How can a small helical binder grip a surface where flat aromatic rings lie among polar groups and charges of both signs? Rings offer packing, but a polar group that gives up its water needs a partner in return. This is the problem posed by the target, a DUF1798 family protein from Bacillales.

Target sequence: MDSNKFQTLKLLTEKLRLKNKALHDIFIERTTHPEEEIDFFGMVKPFADELKEILEEFEPLVMTWVRECHPKYVYPLQVENLVENLSIVSVTAFQKDTRRKRFLNTIHAIDYALDTILEQLMGQEQKPD

Starting design, a 76-residue minibinder: SQEVLEAIDKAYNEVSRGIDERVAALRKLIRAVLKRGSGGIMKKIIELALDMISALNKMQMENGKGFKELRRIAEQ

Folding the sequences together gives this model.
Amino acid sequence: MDSNKFQTLKLLTEKLRLKNKALHDIFIERTTHPEEEIDFFGMVKPFADELKEILEEFEPLVMTWVRECHPKYVYPLQVENLVENLSIVSVTAFQKDTRRKRFLNTIHAIDYALDTILEQLMGQEQKPD
Amino acid sequence: SQEVLEAIDKAYNEVSRGIDERVAALRKLIRAVLKRGSGGIMKKIIELALDMISALNKMQMENGKGFKELRRIAEQ
């Protein structure tokens, strides 16, 4: 895998971790409060658009990395589920009727998958060919 | 030992993949039900499937933590 693409994948993985943290914080600190008004065009749509752009670049890069570099603990179905989970929470984080347990379990699954990917990227960075 | 680490990694990959396969299968079920309509029975099926996915998501994180600890101990 090209060194520039490897560094881009690492950056995108880190950005997704931050986006997942932000979704968690928004849900807990804003969405769950009955008096809080959620601004779709000012907050939800810009967040979702930015996340979609990151994911569109991330998914082909991480799949190429899995195919070419054979990370020990990362596989295609895991990435597919991760991308779908992020798409889901990008909506449900802003919905007042979202089931708290479902949301938090999904956030934690996303965080675990991104940590696993990042750990494997950093491990391969320390052992260049 | 290296043999113990390899056994741990094999077990982890088998359990982790199995959980992800179950999540994917339940999501396929939800998509198929949604194509049939939004009746009360269809909504019940979707809600139950979402709860099953939620439990699998939690299990995946807990599985990962457990296997990280197993690897840490085996490397000592």
């Amino acid at each position: 895998m090209d060194s520039n693409k490897f560094q881009t994948l690492k950056l995108l993985t880190e950005k997704l971790r931050l986006k997942n943290k932000a979704l968690h914080d928004i849900f807990i600190e804003r969405t769950t409060h009955p008096e809080e008004e959620i601004d779709f065009f000012g907050m939800v749509k810009p967040f979702a658009d930015e996340l979609k752009e990151i994911l569109e670049e991330f998914e082909p890069l991480v799949m190429t990395w899995v195919r070419e570099c054979h990370p020990k603990y990362v596989y295609p179905l895991q990435v597919e589920n991760l991308v779908e989970n992020l798409s889901i929470v990008s909506v449900t984080a802003f919905q007042k009727d979202t089931r708290r347990k479902r949301f938090l379990n999904t956030i934690h699954a996303i965080d675990y998958a991104l940590d696993t990917i990042l750990e494997q990227l950093m491990g391969q960075e320390q052992k260049p060919d | 030992s290296q043999e113990v680490l390899e056994a741990i990694d094999k077990a982890y990959n088998e359990v982790s993949r199995g959980i992800d396969e179950r999540v994917a299968a339940l999501r396929k079920l939800i998509r198929a039900v949604l194509k049939r309509g939004s009746g009360g029975i269809m909504k019940k099926i979707i809600e139950l499937a979402l709860d099953m996915i939620s439990a699998l998501n939690k299990m995946q994180m807990e599985n990962g933590k457990g296997f990280k600890e197993l690897r840490r101990i085996a490397e000592q």

All structures and outcomes here come from a structure prediction model rather than measurement, so real binding may differ. Each mutant is built on the current lead, initially the starting design, and compared with it. Mutations are always in the binder, and target residues are marked as such.

Q: R27, on binder helix 1, rests against target E84 and hydrogen bonds to target N85. K68, on helix 2, forms a salt bridge with target E119. What do R27H and K68N do?

A: The mutant underperforms the current lead in silico and is dropped. H27 keeps the arginine's partners and adds target N81, but N68 only grazes target Y112. Losing the bridge to target E119 may be the cost, although binder E47 also parts from target R99.

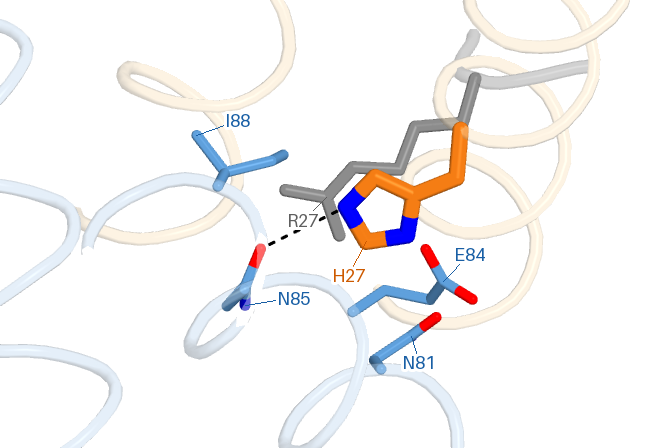
R27H beside target N81, E84 and N85, with the old side chain gray, the new one orange and target residues blue. Each close-up shows one of several predicted models, with close polar atoms joined by dashes; the text follows the consensus of the predictions, so the two can differ.

Q: R31 has no lasting contact with the target, while D51 pairs with target R102. How does a mutant with R31A and D51R fare?

A: It underperforms by a wide margin in silico and is discarded. A31 stays off the interface, and R51 puts a positive charge beside target R102. Attraction turned into repulsion is the likely cause.

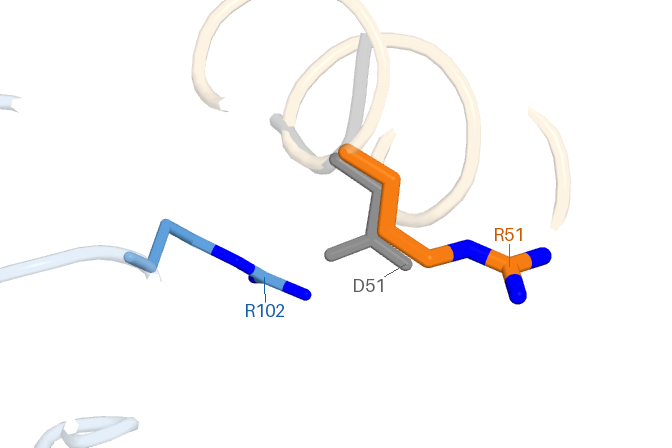
D51R next to target R102.

Q: G64 brushes target Y112, K68 pairs with target E119, and R71 lies against target Y73. What follows from G64V, K68R and R71W?

A: In silico, the current lead far outperforms this mutant. V64 meets target Y112 and R68 preserves the salt bridge, but W71 hardly reaches target Y73, and binder N57 loses its hydrogen bond to target T106. These losses may matter, though no single mutation can be blamed.

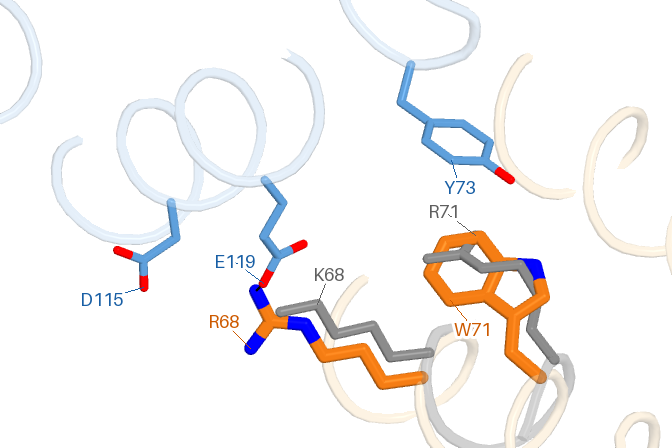
K68R and R71W with target Y73, D115 and E119.

Q: With R31 off the interface and G64 just skimming target Y112, what comes of R31N and G64E?

A: The pair underperforms heavily in silico and is set aside. N31 finds no partner and E64 settles against target Y112, so the contacts do not explain the drop. One possibility is that an acid is unwelcome near target D115 and E119.

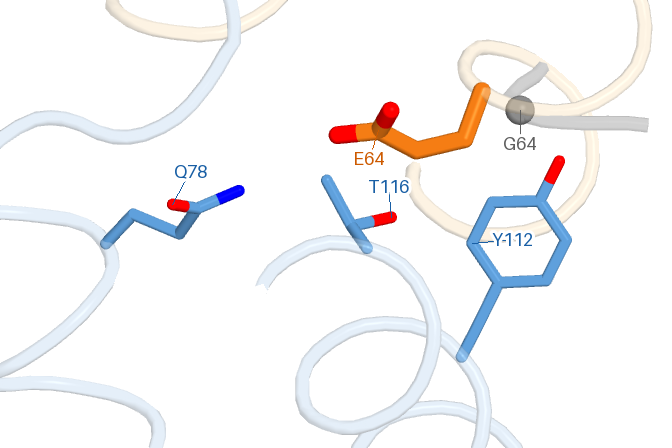
G64E among target Q78, Y112 and T116.

Q: Starting again from G64 at the edge of target Y112 and R71 against target Y73, what happens with G64R and R71Q?

A: The mutant draws about level in silico, and the current lead stays. R64 lies along target Y112 and T116, hydrogen bonds to the threonine and bridges to target E119. Q71 hydrogen bonds to target Y73, while binder K58 leaves target N105. Exposed polar contacts may barely repay the water they displace.

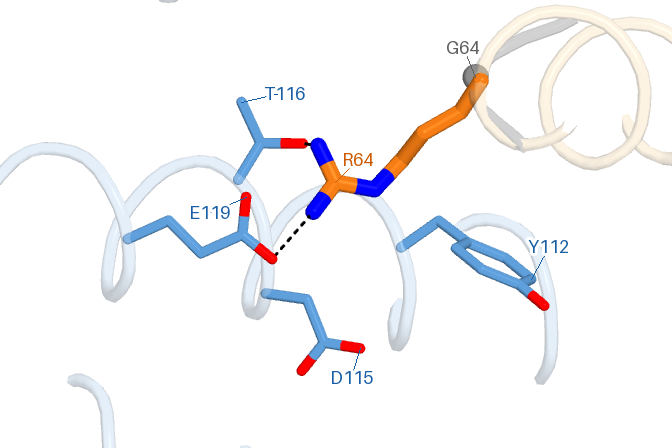
G64R with target Y112, T116 and E119.

Q: R27 touches target E84 and N85, E47 bridges to target R99 and R102, and Q60 leans on target Y112. What is the effect of R27L, E47W and Q60F?

A: This mutant greatly underperforms in silico and is not kept. L27 packs against target N81 and E84, and F60 against target Q78 and Y112, but W47 only skims target D97 and R102. The salt bridges of position 47 and the hydrogen bond to target N85 are gone. Added packing probably cannot replace them, even though binder D51 picks up target R99.

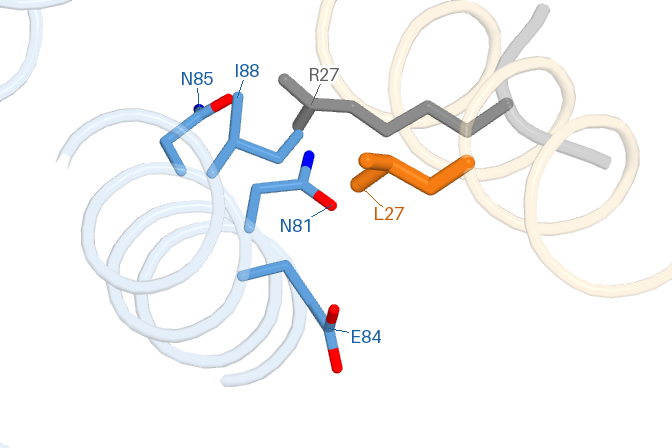
R27L near target N81, E84 and N85.

Q: S54 sits against target R102 and hydrogen bonds to target N105, while G64 scarcely meets target Y112. How do S54T and G64I turn out?

A: They underperform sharply in silico and are left behind. The binder cannot be placed reliably, so its contacts are unknown. Both new side chains branch close to the backbone, which might strain the helix or crowd the interface.

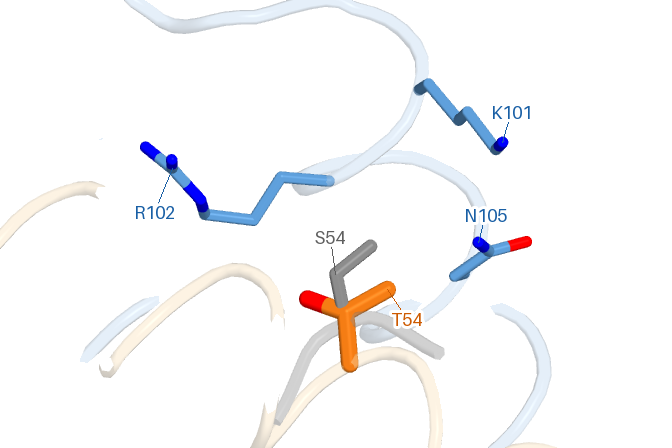
S54T with target K101, R102 and N105.

Q: R31 has no regular partner, S54 engages target R102 and N105, and R71 touches target Y73. What about R31M, S54R and R71A?

A: The current lead outperforms this mutant by a long way in silico. The predicted placement is too uncertain to read contacts from. A bulky cation at position 54 could clash with target K101 and R102, but its effect is not isolated.

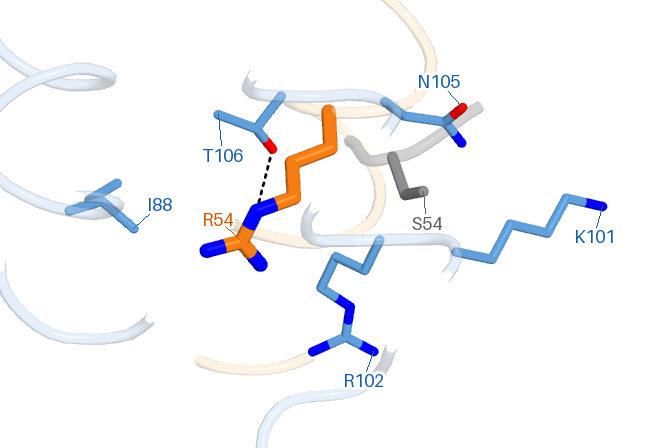
S54R amid target K101, R102 and N105.

Q: M61 lies on target H108 and Y112, and R31 remains unengaged. Where do R31A and M61W leave the design?

A: About where it stands in silico, so neither is adopted. W61 keeps those partners and adds target A109, while binder Q60 slips off target Y112. A31 again makes no steady contact, and its tolerance here points to D51R as the cause of the earlier drop.

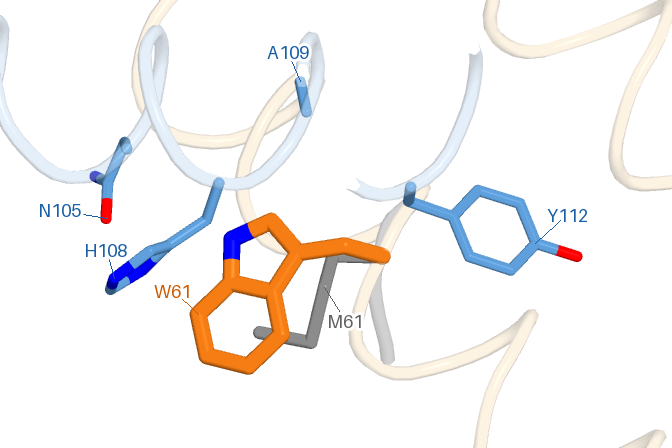
M61W with target H108, A109 and Y112.

Q: E21 rests on target L77, E47 pairs with target R99 and R102, and G64 grazes target Y112. What results from E21L, E47L and G64S?

A: The result is severe underperformance in silico, and the mutant is dropped. No dependable binding arrangement emerges. Leucine cannot pair with the target's arginines, a plausible cause that also fits the E47W mutant, though both carry other mutations.

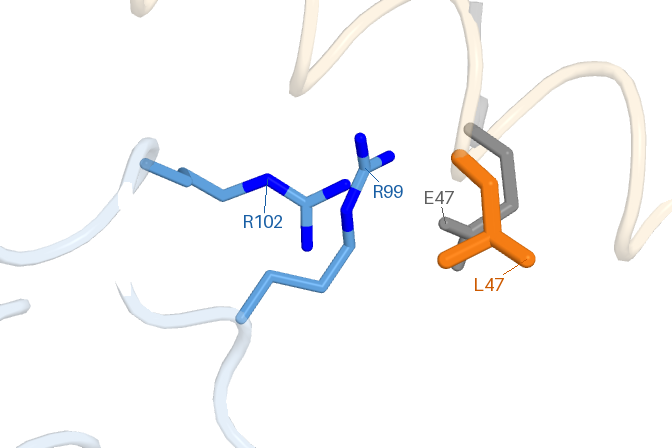
E47L beside target R99 and R102.

Q: Y12 packs against target Y73 and Y112 and hydrogen bonds to the latter, which Q60 also touches. How do Y12R and Q60L compare?

A: This mutant outperforms the starting design in silico and becomes the current lead. R12 retains the packing on target Y73 and the hydrogen bond to target Y112, and L60 lies against that second ring. Binder R71 switches from packing to hydrogen bonding with target Y73, near the like charge of target K72. Leucine may suit an aromatic surface better than glutamine, but either mutation could supply the gain.

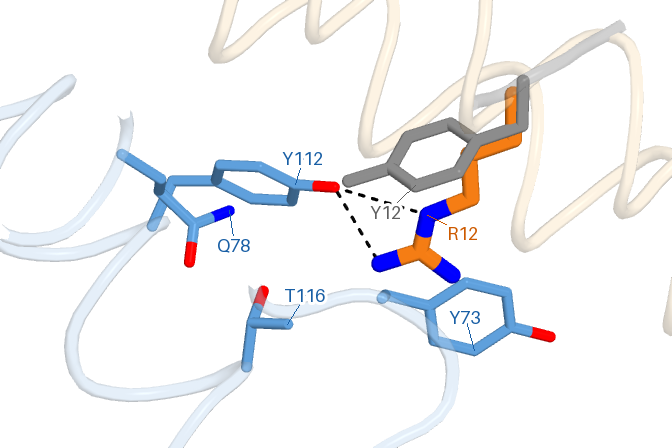
Y12R with target Y73, Q78 and Y112.

Q: D9 bridges to target K72 and both packs against and hydrogen bonds to target Y73. M61 covers target H108 and Y112. What do D9W and M61S bring?

A: Little changes in silico, and the current lead holds. W9 keeps only packing with target Y73, and S61 only with target H108. Binder R12 shifts from target Y73 toward target Y112 and T116, perhaps offsetting the hydrogen bonds lost by binder N13 and S16.

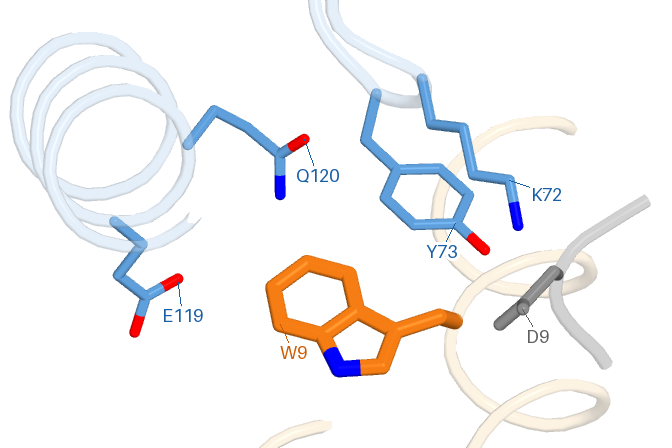
D9W near target K72 and Y73.

Q: A32 is off the interface, N57 nestles against target N105, T106 and A109, and M61 contacts target H108 and Y112. What happens with A32E, N57Q and M61V?

A: Together they outperform the current lead in silico, and all are carried forward. Q57 keeps the packing and hydrogen bonds to target N85 and T106. V61 sits on target H108 and A109, E32 has no steady partner, and binder K58 leaves target N105. Glutamine's longer reach is a plausible explanation, although it is never tested alone.

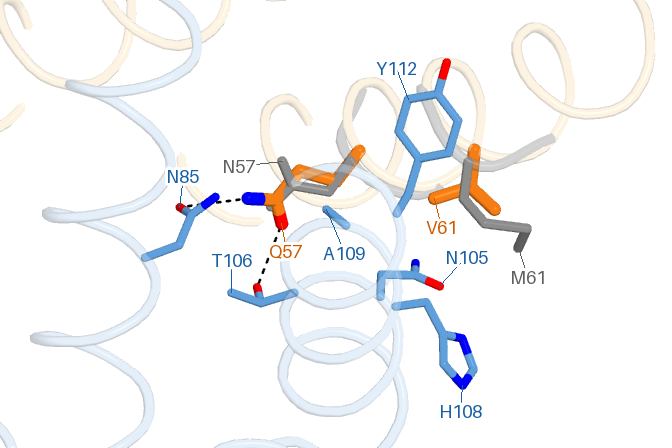
N57Q and M61V with target N85, T106, H108 and A109.

Q: K43 makes no persistent contact, and V61 touches target H108 and A109. How does the design respond to K43N and V61Y?

A: It roughly matches the current lead in silico and does not replace it. N43 stays unengaged, while Y61 hydrogen bonds to target N105 and H108 and reaches target Y112. Position 61 seems to accept many side chains without rewarding extra contacts.

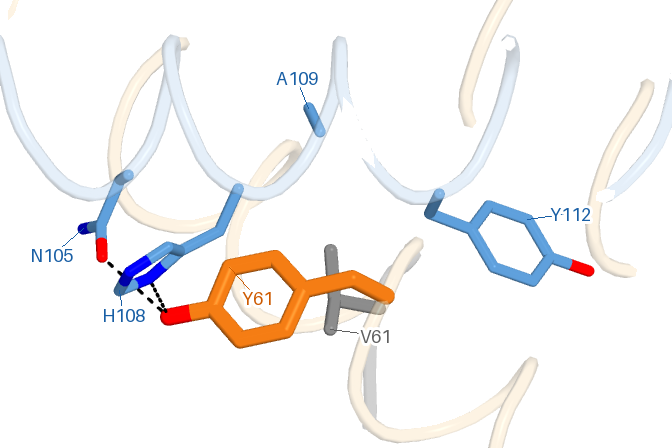
V61Y with target N105, H108 and Y112.

Q: D9 engages target K72 and Y73, while R71 hydrogen bonds to that tyrosine close to the lysine's positive charge. What do D9G and R71L do?

A: The outcome is a near tie in silico, so the current lead remains. G9 and L71 both merely brush target Y73. Relief of repulsion might balance the lost salt bridge, or these contacts may simply contribute little.

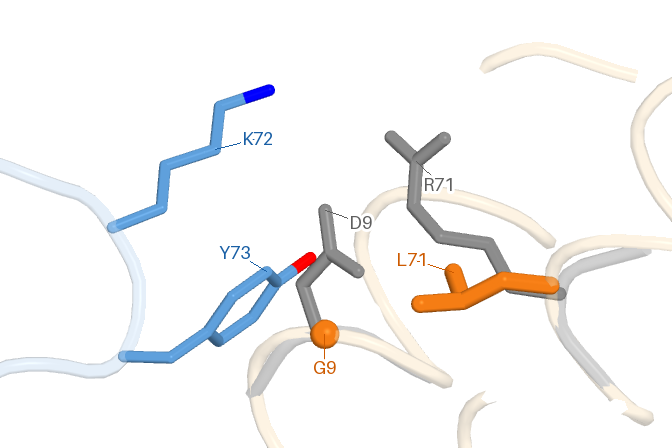
D9G and R71L beside target K72 and Y73.

Q: R12 contacts target Y73 and Y112, and R17 meets target Y75 through packing and a backbone hydrogen bond. What comes of R12P and R17K?

A: The mutant underperforms in silico and is not retained. K17 reproduces the arginine's contacts, but P12 loses hold of the target. Binder S16 gives up a hydrogen bond to target Y75, and binder L60 leaves target Y112. Proline, which lacks the backbone hydrogen a helix uses, is the likelier cause.

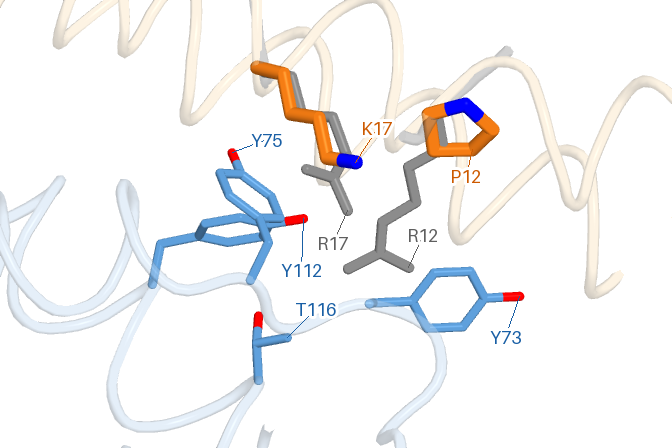
R12P and R17K with target Y73, Y75 and Y112.

The best design overall carries Y12R, A32E, N57Q, Q60L and M61V. It far outperforms the starting design in silico, and its interface is predicted with confidence.

Final sequence: SQEVLEAIDKARNEVSRGIDERVAALRKLIREVLKRGSGGIMKKIIELALDMISALQKMLVENGKGFKELRRIAEQ

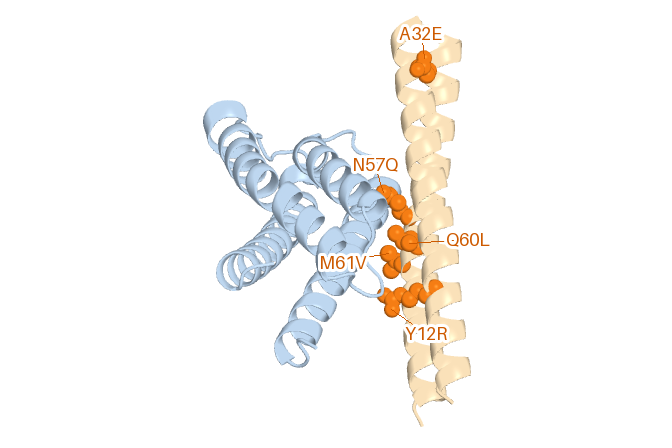
The final complex, with the target pale blue, the binder pale orange and side chains that differ from the start as orange spheres.

What does this target want from a binder? The predictions favor acids at binder positions 47 and 51, facing the basic patch of target R99 and R102. Nearby they favor hydrogen bonding side chains: a small serine at 54 for target N105, a glutamine at 57 spanning target N85 and T106, and an arginine at 27 that also reaches target N85.

Around target Y73 and Y112, the favored combination is arginine at binder position 12 with leucine at 60, while K68 supplies a positive charge for target E119. Binder S16, R17 and D20 hold target Y75 in the model, although S16 and D20 are never varied. Binder positions 9 and 61 appear permissive, and 71 tolerates some replacements.

The predictions argue against a positive charge at binder position 51, hydrophobic residues at 47, larger side chains at 54, an acid at 64 and proline at 12. Because every mutant combines mutations, each preference is an inference. Overall, preserving complementary charges and well-placed hydrogen bonds appears to serve predicted binding better than simply adding contacts.